User: A lone tryptophan sits on a strand of my target, the ACT domain of Bacillus subtilis formyltetrahydrofolate deformylase. What makes an antibody Fv better suited to the surface around it?

Target: RLLVSCPDQPGIVSAVSAFLFEHGANIIESNQYTTDPEGGRFFLRIEFDCAGIREKKSSLQAAFASVAEKFDMTWSLTLASE

Starting Fv: VH: QVQLQESGPGLVKPSETLSLTCTVSGFSLSYHDWHWVRQAPGKGLEWLGVIFIEGETTYNTPFTSRLTISVDTSKNQFSLKLSSVTAADTAVYYCAREDTRRELHWGQGTLVTVSS VL: EIVLTQSPDFQSVTPKEKVTITCRASQSILRRLHWYQQKPDQSPKLLIKHASTLQSGIPSRFSGSGSGTDFTLTINSLEAEDAATYYCQQKVQFPLTFGQGTKLEIK

Advisor: Each variant can be compared with the best design so far. All structures and outcomes here are computed predictions, untested by experiment. Numbering runs sequentially along each chain; antibody residues are marked heavy or light, and unmarked residues are the target's.

User: Is light V92→T/F94→H deleterious to binding?

Advisor: Yes, it is predicted to be severely deleterious. Light T92 adds hydrogen bonds to W75, and both positions keep their backbone bonds to it. However, light F94 rests against T74, W75 and S76, whereas histidine covers only T74, and light R32 loses its salt bridge to E69. Lost packing may outweigh the new bonds, though neither swap can be blamed alone.

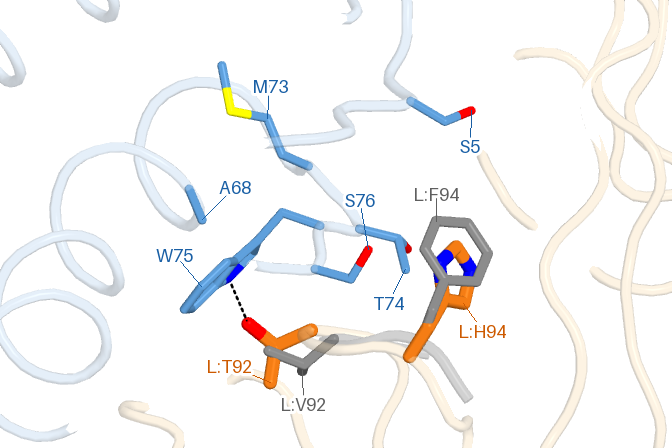
Light V92→T/F94→H near T74, W75 and S76, with old side chains gray, new ones orange and target residues blue. Dashes in these pictures mark polar contacts in a single prediction; the text counts only contacts that most of the models share.

User: What is the expected effect of heavy E54→V?

Advisor: Essentially none is expected, so the starting design stays. Valine lies against Y33 and F43 just as glutamate does, suggesting that these aromatic rings have little use for the negative charge.

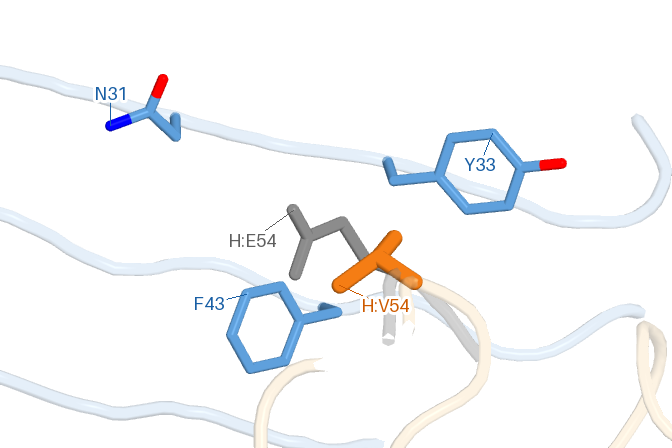
Heavy E54→V beside Y33 and F43.

User: Is heavy E56→Y likely to make the antibody stickier?

Advisor: Yes, it is predicted to be stickier, and it becomes the best design so far. Glutamate forms salt bridges with R1 and R45. Tyrosine instead hydrogen-bonds to R1 and extends the packing from F43 to L3 and R45, while light F94 also reaches L3. A broad ring with a polar tip seems to suit this partly greasy patch better than a charge does.

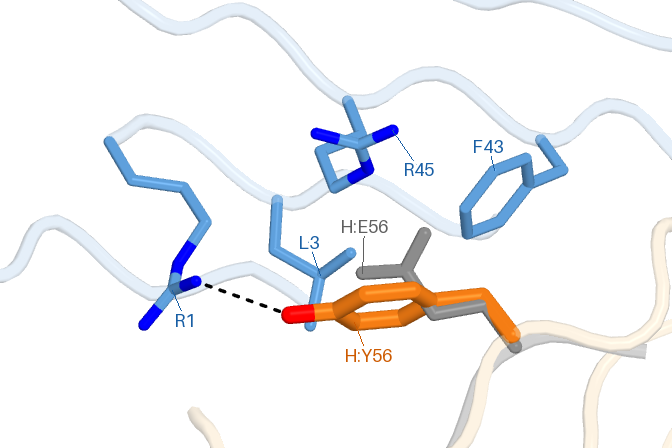
Heavy E56→Y among R1, L3, F43 and R45.

User: Does the light Q93→L variant bind less or more avidly than that new best?

Advisor: About equally avidly, by prediction, so it is not kept. Glutamine and leucine both lean on W75, and the amide appears dispensable.

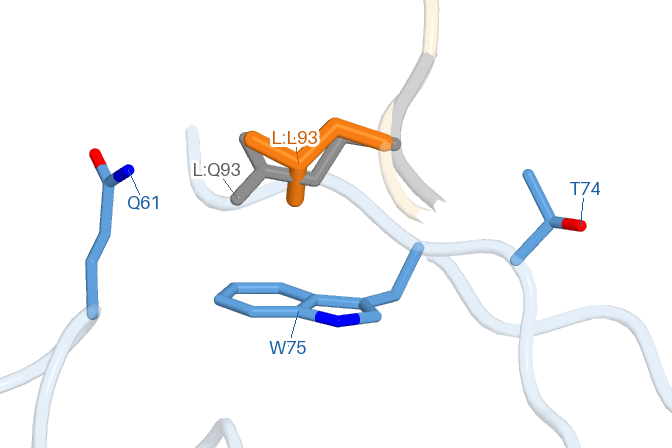
Light Q93→L near T74 and W75.

User: Does light F94→S harm binding?

Advisor: Yes, the predicted harm is large. Phenylalanine touches L3, T74 and W75, and its backbone pairs with that of W75. The serine variant cannot be placed reliably on the target, so its contacts are unknown. A small polar side chain probably cannot fill the ring's place.

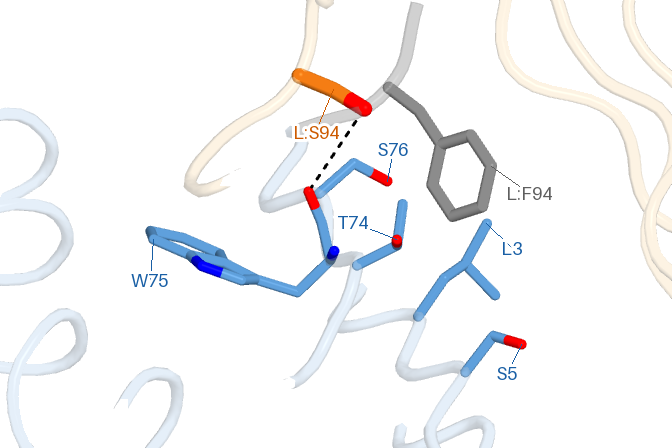
Light F94→S with L3, T74 and W75.

User: What should I expect from heavy D33→G/light L30→I?

Advisor: Expect greatly diminished binding. Heavy D33 hydrogen-bonds to S5 and forms a salt bridge with R41, while light L30 rests on E69. No dependable bound arrangement emerges after the swaps. Removing the aspartate is the more drastic chemical change, but this pair does not separate the two effects.

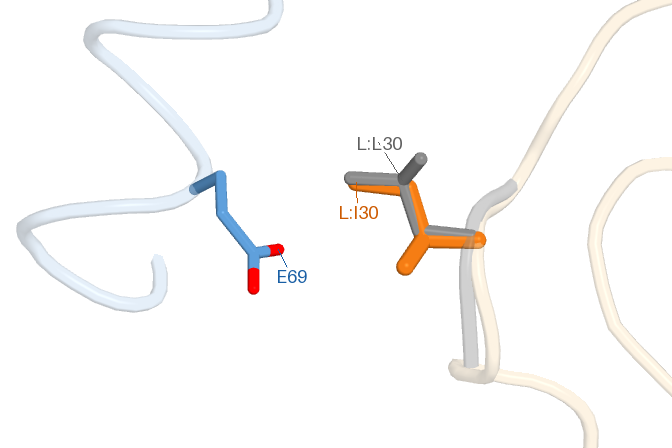
Light L30→I beside E69.

User: Would heavy I53→Y make it stickier?

Advisor: No, it is modelled as less sticky. Isoleucine nestles among Y33, T34, T35, R41, F42 and F43. Tyrosine reaches only Y33 and T35, and heavy T100 loses its packing against R41. The long, flat ring apparently fits this spot less well than a compact, branched side chain.

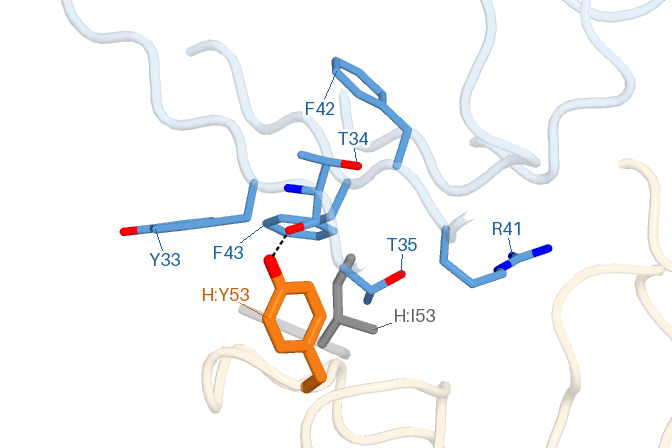
Heavy I53→Y among Y33, T35, R41 and F43.

User: Does heavy I53→Y/light Q93→N bind less or more avidly than the best design so far?

Advisor: Far less avidly, according to the prediction. Of the isoleucine's partners, heavy Y53 retains only Y33, and heavy E98 stops packing against R41, although heavy Y31 gains contact with D36. Light N93 trades packing against W75 for a hydrogen bond to its backbone. The setback exceeds that of the tyrosine alone, suggesting that asparagine adds a cost in this combination.

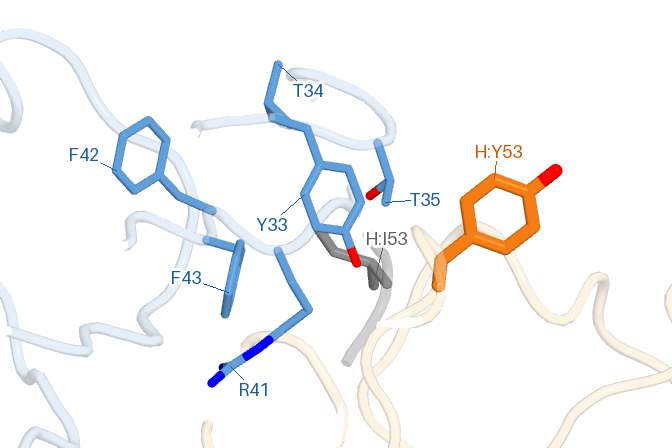
Heavy I53→Y with Y33, T34, T35 and F43.

User: Is heavy D33→H deleterious?

Advisor: Yes, strongly so in the prediction. Histidine hydrogen-bonds to S5 and R41 but lacks the aspartate's salt bridge. Packing also lapses between heavy I53 and both F42 and F43, and between heavy R102 and D72. R41 seems to need a small, negatively charged partner here, with hydrogen bonds alone a poor substitute.

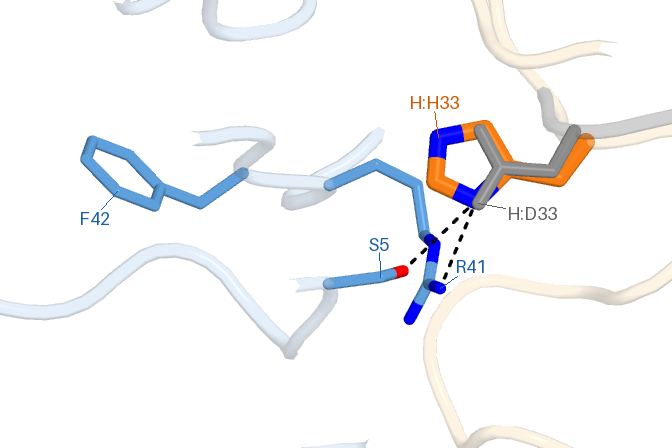
Heavy D33→H near S5 and R41.

User: How is heavy E54→K expected to affect binding?

Advisor: It is expected to make little difference and is not kept. Lysine retains Y33 but leaves F43. Heavy Y56 gains Y33 and loses its bond to R1, while heavy I53 loses R41 and F42. Tolerance of a charge reversal again suggests that heavy position 54 contributes little.

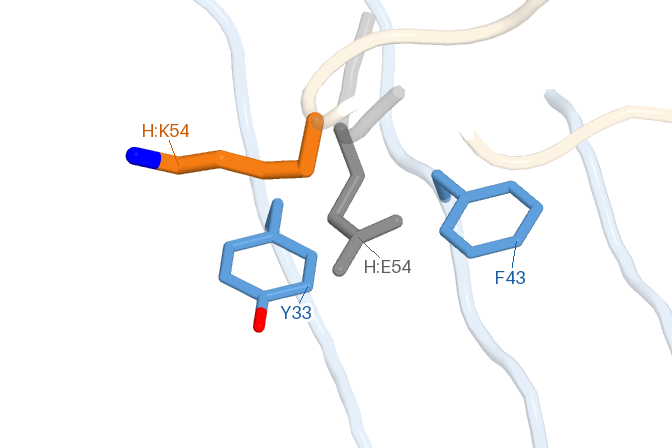
Heavy E54→K beside Y33 and F43.

User: Is heavy F52→T likely to give a stickier antibody?

Advisor: No, it is predicted to be far less sticky. Phenylalanine spans L3, S5 and F43 on the target's strands. With threonine, the complex is too uncertain to describe. Presumably the short side chain cannot cover that largely hydrophobic surface.

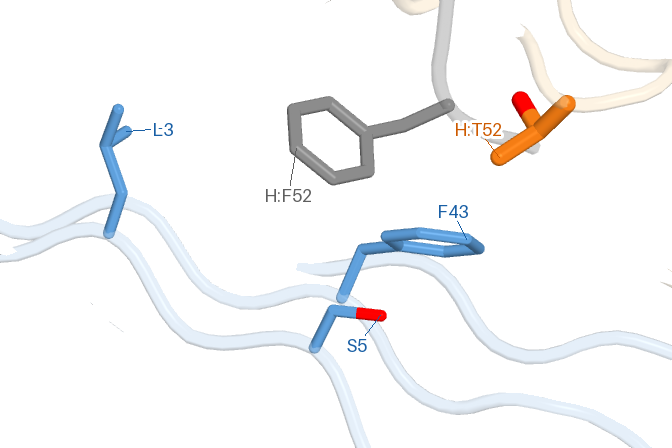
Heavy F52→T with L3, S5 and F43.

User: Does the heavy Y56→R variant bind less or more avidly?

Advisor: Less avidly, as modelled, so tyrosine stays. Arginine still lies against F43 and R45, but gives up L3 and the hydrogen bond to R1. It also brings a positive charge close to R45, which probably adds repulsion.

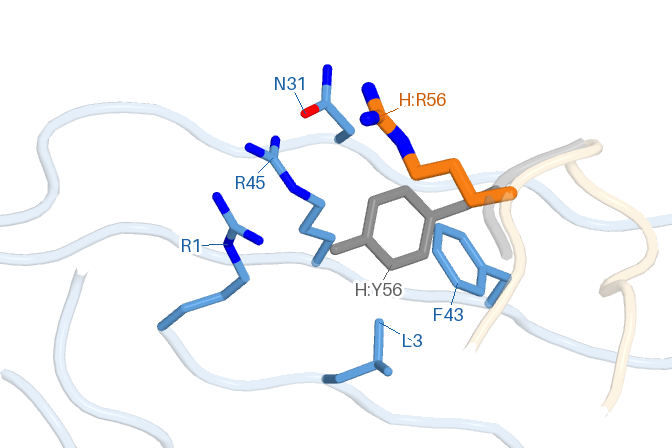
Heavy Y56→R among R1, L3, F43 and R45.

User: Is heavy R102→K detrimental?

Advisor: No, it is predicted to be advantageous, and it joins heavy Y56 in the best design so far. Lysine preserves the packing against P7 and D72, the salt bridge with D72, and the hydrogen bonds to T74 and the D72 backbone. What disappears is the arginine's close approach to the similarly charged R41, so reduced repulsion is a plausible explanation.

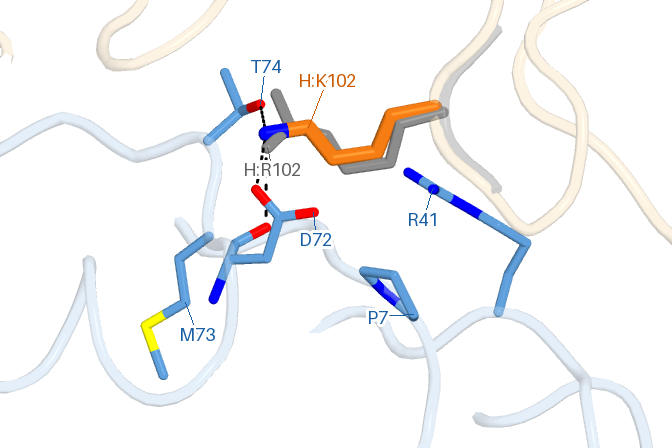
Heavy R102→K near P7, R41, D72 and T74.

User: What effect is expected from heavy E54→G/light L30→F?

Advisor: Enhanced binding is expected, and both swaps carry forward. Heavy G54 only grazes Y33, where glutamate lies against Y33 and F43. Light F30 keeps the leucine's contact with E69 and extends along the helix to A65. Light R32 adds packing against E69, and heavy Y56 exchanges L3 for N31. Wider coverage of the helix may help, but neither swap is tested alone.

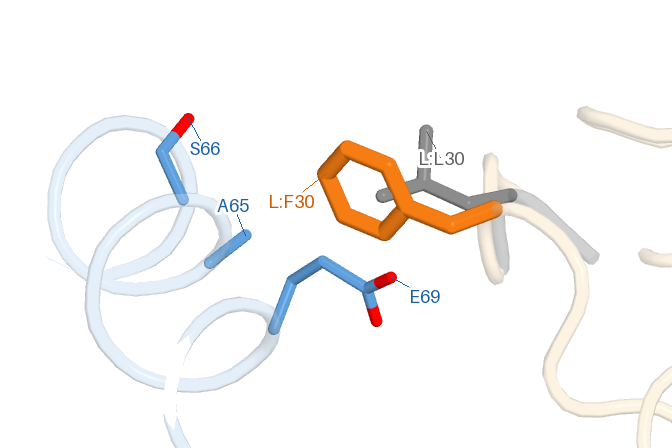
Light L30→F beside A65, S66 and E69.

User: Is light V92→F likely to add stickiness?

Advisor: No, predicted stickiness is about unchanged, so valine stays. Phenylalanine preserves the backbone pairing with W75, adds another hydrogen bond there, and touches A65, A68, E69 and W75, while light R32 loses its packing against E69. The contacts do not explain why the broader coverage brings no gain.

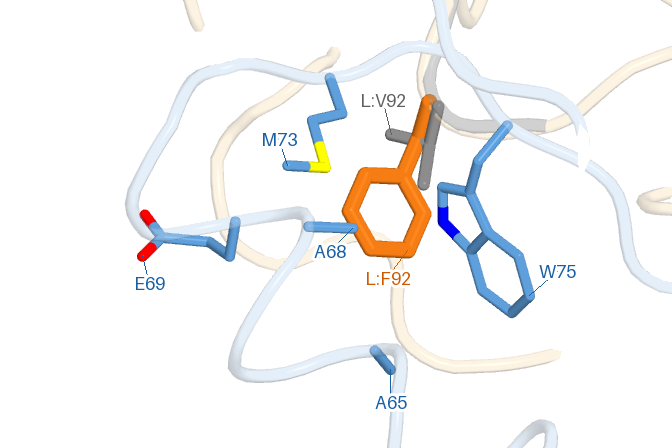
Light V92→F among A65, A68, E69 and W75.

User: Which design is best overall, and what does this target want?

Advisor: The best combines heavy E54→G/E56→Y/R102→K with light L30→F, and is predicted to bind far better than the start.

Final Fv: VH: QVQLQESGPGLVKPSETLSLTCTVSGFSLSYHDWHWVRQAPGKGLEWLGVIFIGGYTTYNTPFTSRLTISVDTSKNQFSLKLSSVTAADTAVYYCAREDTRKELHWGQGTLVTVSS VL: EIVLTQSPDFQSVTPKEKVTITCRASQSIFRRLHWYQQKPDQSPKLLIKHASTLQSGIPSRFSGSGSGTDFTLTINSLEAEDAATYYCQQKVQFPLTFGQGTKLEIK

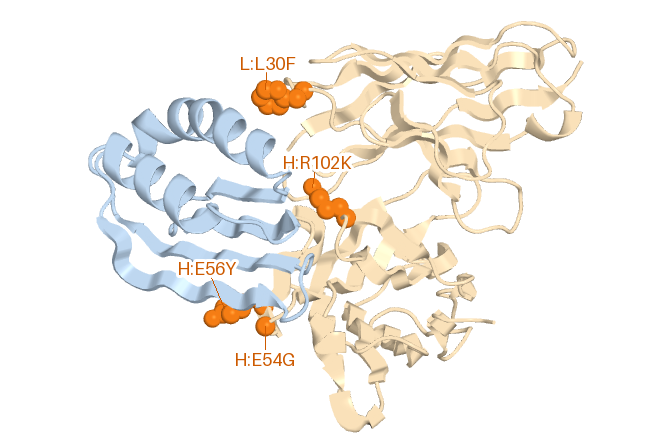
The whole final complex, with the target pale blue, the antibody pale orange and side chains that differ from the start as orange spheres.

The predictions favor close hydrophobic coverage of the target's strands: phenylalanine at heavy 52 over L3 and F43, compact isoleucine at heavy 53, and tyrosine at heavy 56 against F43 and R45. Light F94 covers T74 and W75 and, like light V92, pairs with the W75 backbone.

They also favor carefully placed charges. Heavy D33 and heavy E98 meet R41, heavy K102 meets D72, and light R32 bridges E69 and D72, although heavy E98 and light R32 are never varied. Light F30 on the helix is favored together with heavy G54. There is latitude at heavy 54, and room for leucine at light 93 or phenylalanine at light 92.

The predictions argue against small polar replacements for heavy F52 or light F94, a bulky ring at heavy 53, losing the acid at heavy 33, and crowding R41 or R45 with positive charge.